Interviewer: The surface this binder covers is mainly a run of strands and loops near the target's N-terminus. The target is a transcriptional coactivator p15 (PC4) C-terminal domain-containing protein from an unclassified Bosea, and the binder is an antibody Fv.

Target: MSAPVLILSQWAKNQREVVRVALEEFNGKPIVNIRTWYRPEGGDDLRPGKSGIAMSVQHLPALAAAINGALGVATERGDIVEQERADG

Starting design: VH: EVQLQQSGPELVKPGASVKISCKASGYNFLNYDMHWVKQSHGKSLEWVGYTMPAIPYAGYNQKFKSKATLTLDNSSRTAYMELRSLTSEDSAVYYCVRTIDQYYPHLFAYWGQGTTLTVSS VL: DIKMTQSPSSMYASLGERVTITCKASQGLYSLLSWFQQKPGKSPKTLIYRASTLLDGVPSRFSGSGSGQDYSLTISSLEYEDMGIYYCLQHRQEPLTFGAGTKLELK

Here is the predicted structure of the unmutated complex.
Amino acid sequence: MSAPVLILSQWAKNQREVVRVALEEFNGKPIVNIRTWYRPEGGDDLRPGKSGIAMSVQHLPALAAAINGALGVATERGDIVEQERADG
Amino acid sequence: EVQLQQSGPELVKPGASVKISCKASGYNFLNYDMHWVKQSHGKSLEWVGYTMPAIPYAGYNQKFKSKATLTLDNSSRTAYMELRSLTSEDSAVYYCVRTIDQYYPHLFAYWGQGTTLTVSS
Amino acid sequence: DIKMTQSPSSMYASLGERVTITCKASQGLYSLLSWFQQKPGKSPKTLIYRASTLLDGVPSRFSGSGSGQDYSLTISSLEYEDMGIYYCLQHRQEPLTFGAGTKLELK
């Protein structure tokens, strides 16, 4: 019995939350879910937070283009402080 | 440059516990996850689990949940793995492994030199 | 758990030969697979992540390919320093699981 969730990316937002990007299924349709996750008090596992957005994967080309554009502008402005090189 | 310096070899008796350290340098410790890997008999590799320095969270391979405890000391930039109730089956080389970047968990890039654990019978 | 079947378990090859090592997963990986090299007495070194992306500093003679359940590591022209054991690792889902390794020896 396989899980319908494929976690593609996850990183710490702050000391209590992570951002997760996952591919999921809702009503038989593939969606992307971009959402915060947290560890509840007294628990071991991360749970989904209220902050996030989910949409049909059909929107991914537009989202990716928008995010790349935002990254380019923020980088040119110097708004992103490079802590360590990520050669790529 | 990224460096992961692990503690030295350990020779311990069955039933004891051991704590292996992995001191990180050359990068922002809070931004990257640290994984642990067991290598038995010089070949067989098994994933033990990982820690996230920026959030108090450790994820474990269920096989190791009762054997290992993964912790961090952010002030000293050191990751730790404690192994308890040791048996001869815990004899192995243990590696710490830093992820490739701060966004893609589970992508291994930089390995420590390894710590040899020998549990004498 | 996703099982990783690596083949061959060992092989001999001559300098300058093209070498291909394979991993087969029990489920589709969506290219979430990495390759590592371990030389005798050393820790593993990461060669490739996400099936085909070389880690910085890895010689261009190494390449990765594949999709779904079937993945390959290729060394285009074997060099003496390439001897060792090669492992694949799936990172599609926890627990992360390794192949059993392929020992590459000079003929």

How do we name residues?

Designer: H: and L: mark the binder's heavy and light chains, each numbered sequentially, and target residues have no prefix. Every structure and outcome here is computed, not measured.

Interviewer: L:Y30F in CDR-L1 with L:D56A in CDR-L2: good idea or bad idea for binding?

Designer: Neither, really. Predicted binding holds steady, so the start remains the incumbent. L:F30 rests against L6 as the tyrosine does, suggesting the hydroxyl is dispensable. Position L:56 has no lasting contact either way.

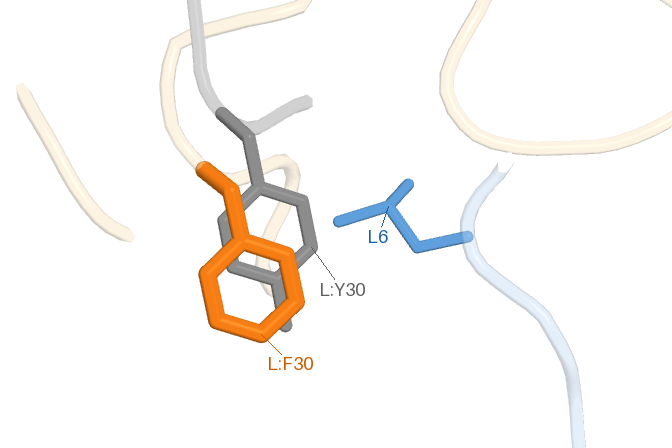
L:Y30F beside L6, with the old side chain gray, the new one orange and target residues blue. Only one of the repeated predictions is pictured each time, with dashes for its possible hydrogen bonds; some don't hold up in repeat predictions, and the text doesn't count them.

Interviewer: What are H:N28R, H:Y32L, H:Y57R and H:Y103L likely to do to binding?

Designer: Likely diminish it greatly. The mutant cannot be placed reliably, so its contacts are unknown. In the incumbent, H:N28 and H:Y32 only graze the target's tail, while H:Y57 lies against L46 and H:Y103 against W11. Losing those last two rings may contribute.

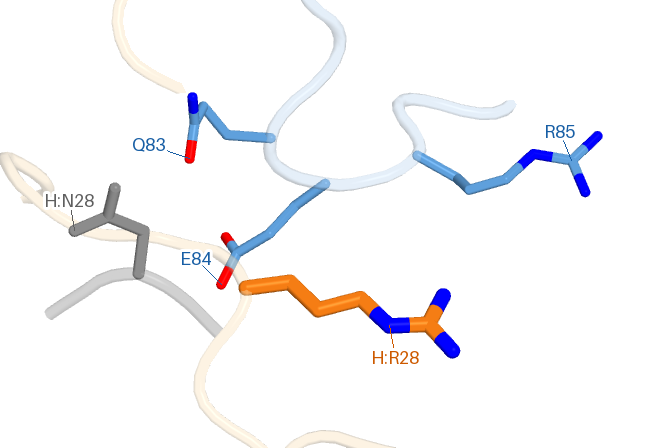
H:N28R near Q83, E84 and R85, with the mutant laid onto the incumbent's pose.

Interviewer: Do H:Y57K and L:L32I improve complementarity at the interface?

Designer: No, predicted binding worsens, and the pose is uncertain. Both original residues touch leucines, H:Y57 at L46 and L:L32 at L6. A flexible, charged lysine may be a poor substitute for a ring, though isoleucine's different branching could also matter.

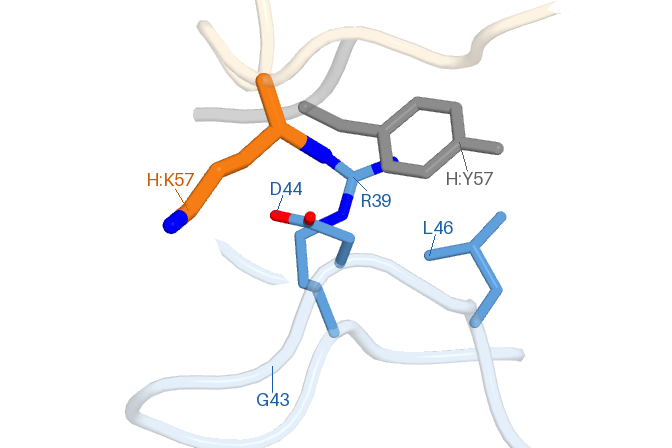
H:Y57K with R39, G43, D44 and L46.

Interviewer: Is H:Y103L, H:Y104N and H:P105Y in CDR-H3, plus L:Y30I, an upgrade?

Designer: No, more of a predicted sidegrade. Unlike proline, H:Y105 has a backbone NH to offer. It forms a backbone hydrogen bond with L8 and lies along I7, L8 and Q10. But H:L103 loses the tyrosine's backbone bonds to S9 and Q10, and H:N104 only brushes the strand. L:I30 still meets L6. Gains and losses may cancel.

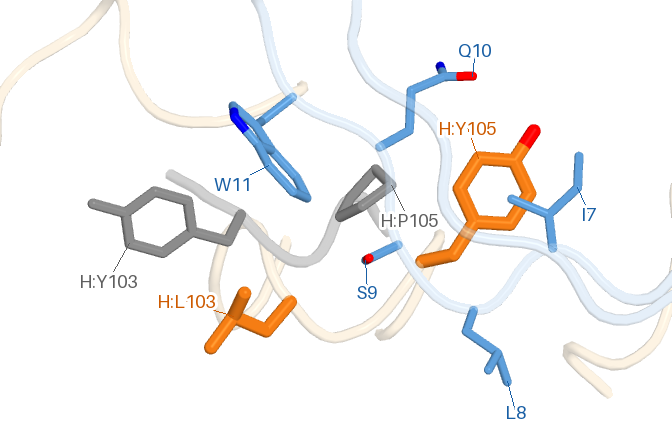
H:P105Y and H:Y103L along the target from I7 to W11.

Interviewer: Do H:N31S, H:I100M, H:P105I and L:Y30D make this a better or a worse binder?

Designer: A better binder, by prediction, and all four carry forward. H:I105 pairs with the L8 backbone and nestles against I7, L8 and Q10, where proline meets S9 and Q10. Isoleucine suits strand geometry, a plausible reason, though no mutation is tested alone. L:D30 keeps the L6 contact, while H:S31 and H:M100 have no stable contacts. Elsewhere, H:M52 reaches Q10 and framework H:R77 bonds to G88, but H:Y103 lets go of Q10 and W11.

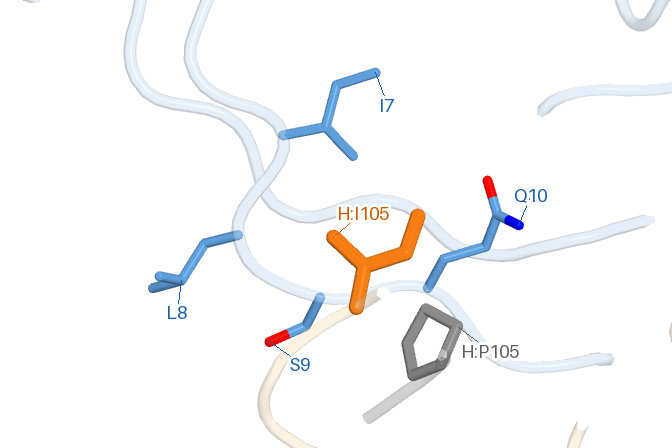
H:P105I beside I7, L8, S9 and Q10.

Interviewer: Tell me what H:Y27T and H:Y104Q do to affinity.

Designer: They leave predicted affinity about unchanged, so the incumbent stays. In CDR-H1, H:T27 trades a backbone bond with A86 for contact with E84 and R85. H:Q104 loosens the hold on L8. H:Y103 regains Q10 and W11 while H:R77 loses G88, which looks like an even exchange.

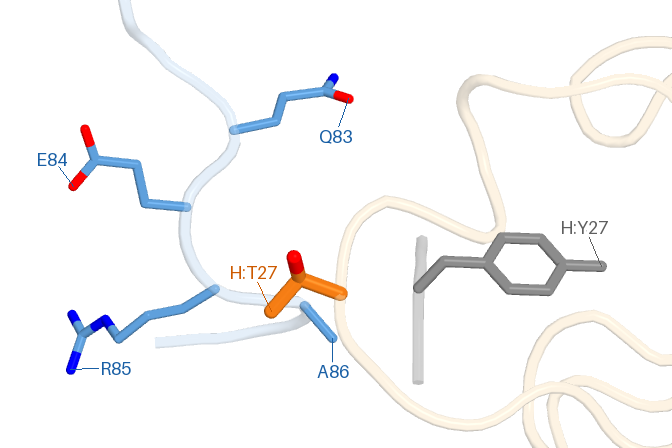
H:Y27T beside Q83, E84, R85 and A86.

Interviewer: H:Y27D, H:Y57D, H:I105L and L:R92W: good idea or bad idea?

Designer: Bad idea; predicted binding drops sharply, and no dependable pose emerges. The aspartates could face repulsion, since H:Y57 adjoins D45 and H:Y27 meets the acidic tail. The mutant also reshapes the side chain at H:105 and removes the CDR-L3 arginine that bonds to V5's backbone. Any of these could contribute.

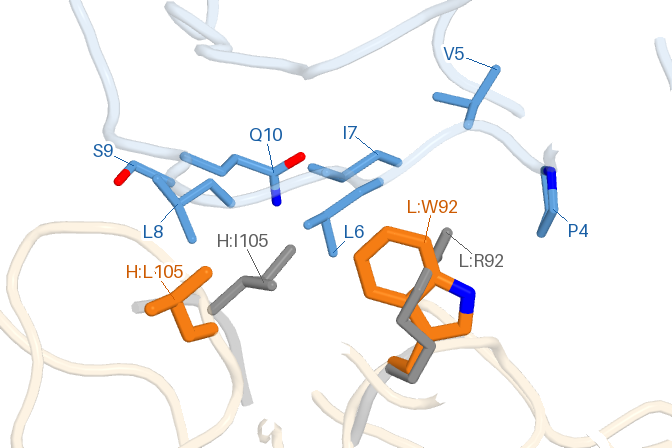
L:R92W and H:I105L along P4 to Q10, with the mutant laid onto the incumbent's pose.

Interviewer: What are H:Y32R, H:I55F, H:Y57R and H:Y104F likely to do?

Designer: Likely diminish binding. In CDR-H2, H:R57 keeps L46 but brings its positive charge close to R39, which suggests repulsion. H:F55 retains the contacts from Q15 to V18 and adds L46, H:F104 stays on L8, and H:R32 finds no regular partner. H:R77 also loses G88, so the charge is only one suspect.

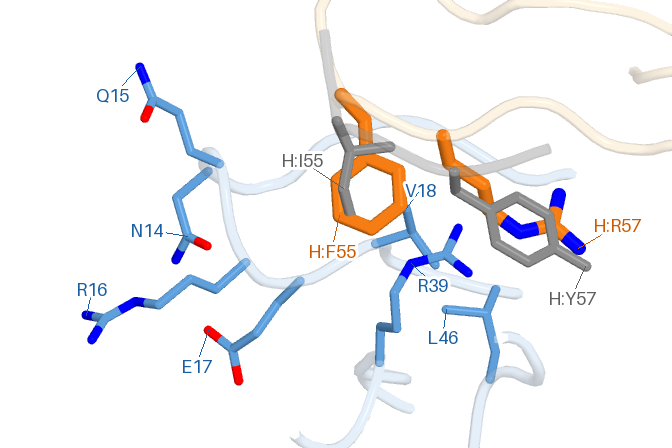
H:I55F and H:Y57R with N14 to V18, R39 and L46.

Interviewer: Do H:G26M, H:Y50A, H:A54Y and L:L32I improve complementarity?

Designer: No, modelled binding worsens greatly. Alanine cannot make H:Y50's hydrogen bond to Q10, the clearest loss among the mutated residues. H:Y54 settles against A12, where alanine only skims the surface, but that does not rescue the mutant. H:M26 hardly reaches the tail, and L:I32 still meets L6.

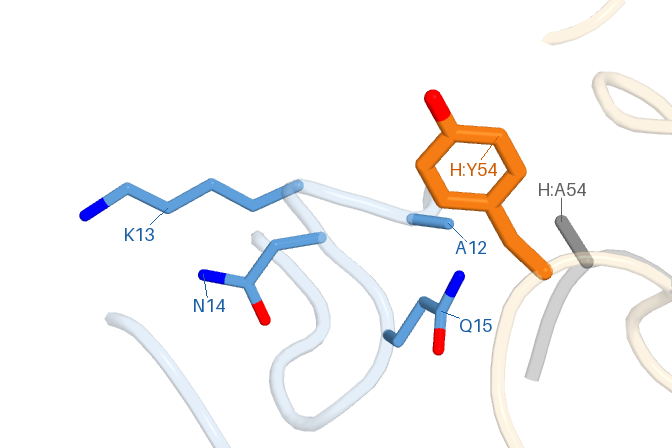
H:A54Y beside A12, K13, N14 and Q15.

Interviewer: Is H:Y27W, H:Y50N, H:Y103L and L:Q93Y an upgrade?

Designer: No, a large predicted downgrade, with no trustworthy pose. H:Y50 is replaced again, and asparagine may be too short to reach Q10. In the incumbent, H:Y27 and H:Y103 bond through backbone to A86 and S9, and L:Q93 has no settled contact. H:Y103L also appears in an earlier neutral mutant, making it a weaker suspect.

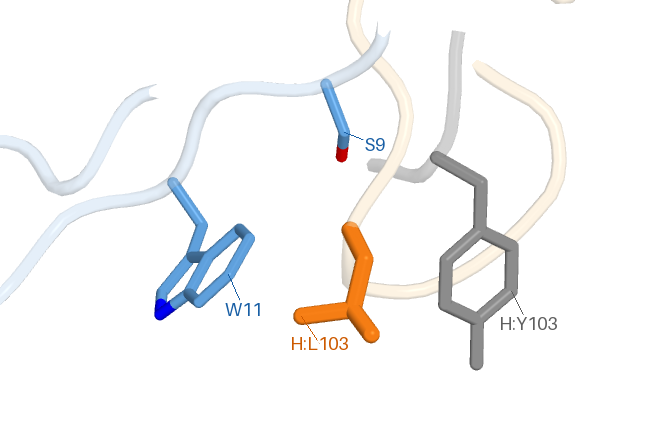
H:Y103L beside S9 and W11.

Interviewer: Do H:I105L and L:R92Q make a better or a worse binder?

Designer: A worse one, in the prediction. H:L105 keeps the backbone bond with L8 but no longer presses against that residue. L:Q92 stays on L6 but loses arginine's hydrogen bond to V5. Both seem to loosen the grip on this stretch, although H:R77 gains a salt bridge with D87.

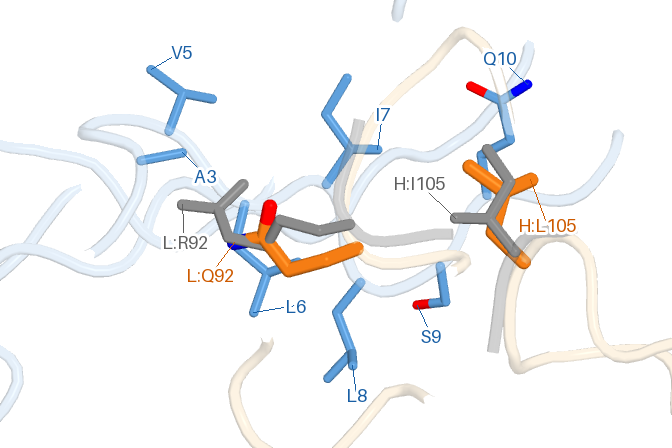
H:I105L and L:R92Q with A3 and V5 to Q10.

Interviewer: Tell me what H:M52N and H:I105T do to affinity.

Designer: They lower predicted affinity greatly and leave the pose unresolved. H:M52 spans Q10, W11 and V18, while H:I105 covers I7, L8 and Q10. Both replacements are smaller and more polar, so they probably bury less of that surface.

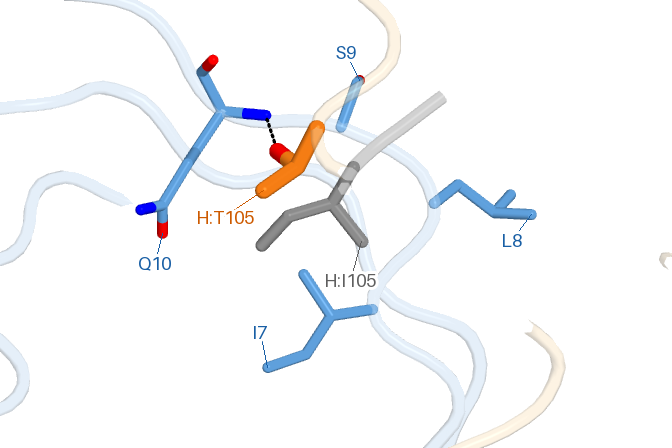
H:I105T beside I7, L8, S9 and Q10.

Interviewer: H:Y27F and H:P56Q: good idea or bad idea?

Designer: Good idea, predicted affinity rises, and this becomes the incumbent. Oddly, both positions lose hydrogen bonds: H:27 with A86, and H:56 with R39. Instead, H:I55 bonds to R39 through its backbone while releasing E17, and H:R77 swaps G88 for a salt bridge with D87. Removing proline may let CDR-H2 resettle, but the contacts do not clearly explain the gain.

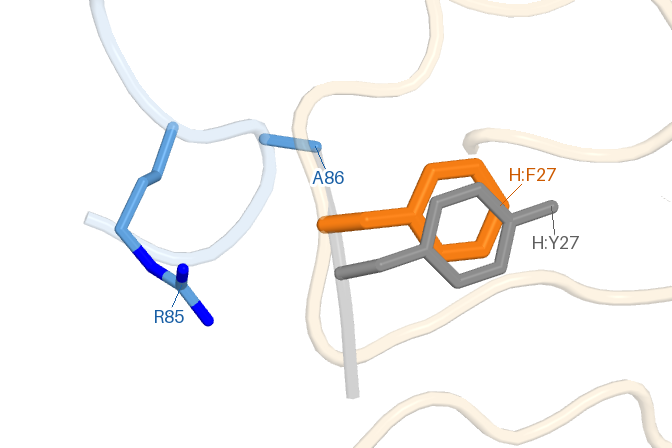
H:Y27F beside R85 and A86.

Interviewer: What are H:Y103E, H:Y104W, H:I105A and L:D30E likely to do?

Designer: Likely diminish binding severely. H:A105 keeps the backbone bond to L8 but loses the packing against I7, L8 and Q10, suggesting that bond alone is insufficient. L:E30 also slips back from L6. H:W104 still meets L8, and H:E103 is as peripheral as the tyrosine it replaces.

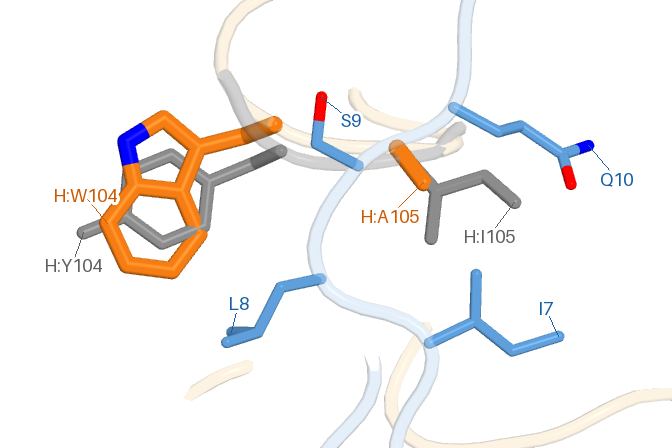
H:I105A and H:Y104W beside I7, L8, S9 and Q10.

Interviewer: Do H:F29I, H:I55V, H:Y104T and L:R92P improve complementarity?

Designer: No, computed binding worsens. L:P92 cannot make the hydrogen bond to V5, H:T104 scarcely reaches L8, and H:Q102 loses W11. H:V55 preserves isoleucine's contacts, and H:29 stays off the target. H:Y103 regains Q10 and W11 and H:Q56 bonds to R39, apparently without compensating.

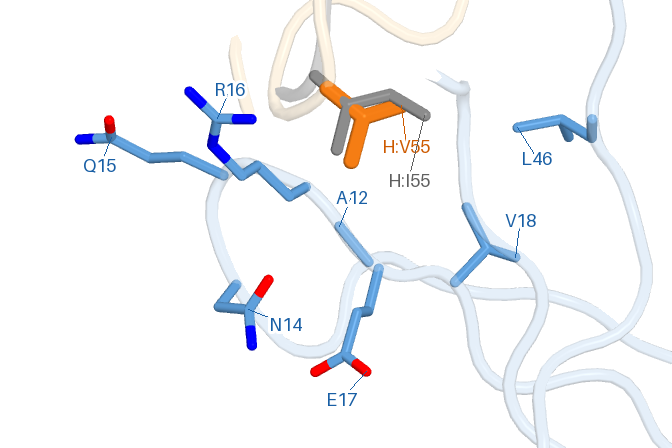
H:I55V with A12, N14 to V18 and L46.

Interviewer: Which design comes out best overall?

Designer: The incumbent, carrying H:Y27F, H:N31S, H:P56Q, H:I100M, H:P105I and L:Y30D. It is predicted to bind far better than the start, with moderate confidence in its interface.

Final design: VH: EVQLQQSGPELVKPGASVKISCKASGFNFLSYDMHWVKQSHGKSLEWVGYTMPAIQYAGYNQKFKSKATLTLDNSSRTAYMELRSLTSEDSAVYYCVRTMDQYYIHLFAYWGQGTTLTVSS VL: DIKMTQSPSSMYASLGERVTITCKASQGLDSLLSWFQQKPGKSPKTLIYRASTLLDGVPSRFSGSGSGQDYSLTISSLEYEDMGIYYCLQHRQEPLTFGAGTKLELK

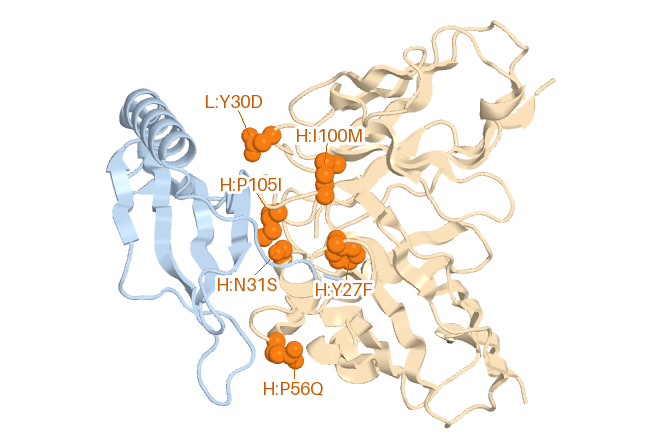
The whole final complex, with the target pale blue, the binder pale orange and side chains that differ from the start as orange spheres.

Interviewer: So what does this target want from a binder?

Designer: The predictions favor a close fit along V5 to W11, though every mutant combines mutations, so individual preferences are inferred. At H:105 they favor isoleucine, which combines backbone pairing with hydrophobic cover. H:Y50 supplies a hydrogen bond to Q10 and L:R92 one to V5, while L:L32 covers L6. Hydrophobic H:M52 and H:I55 cover V18, and neutral, aromatic H:Y57 lies among R39, D45 and L46. H:R77 pairs with D87, and positions L:30 and H:104 accept some variety.

They disfavor shrinking H:50, H:52 or H:105, replacing L:R92, and putting either charge at H:57, where both acidic and basic target residues lie close by.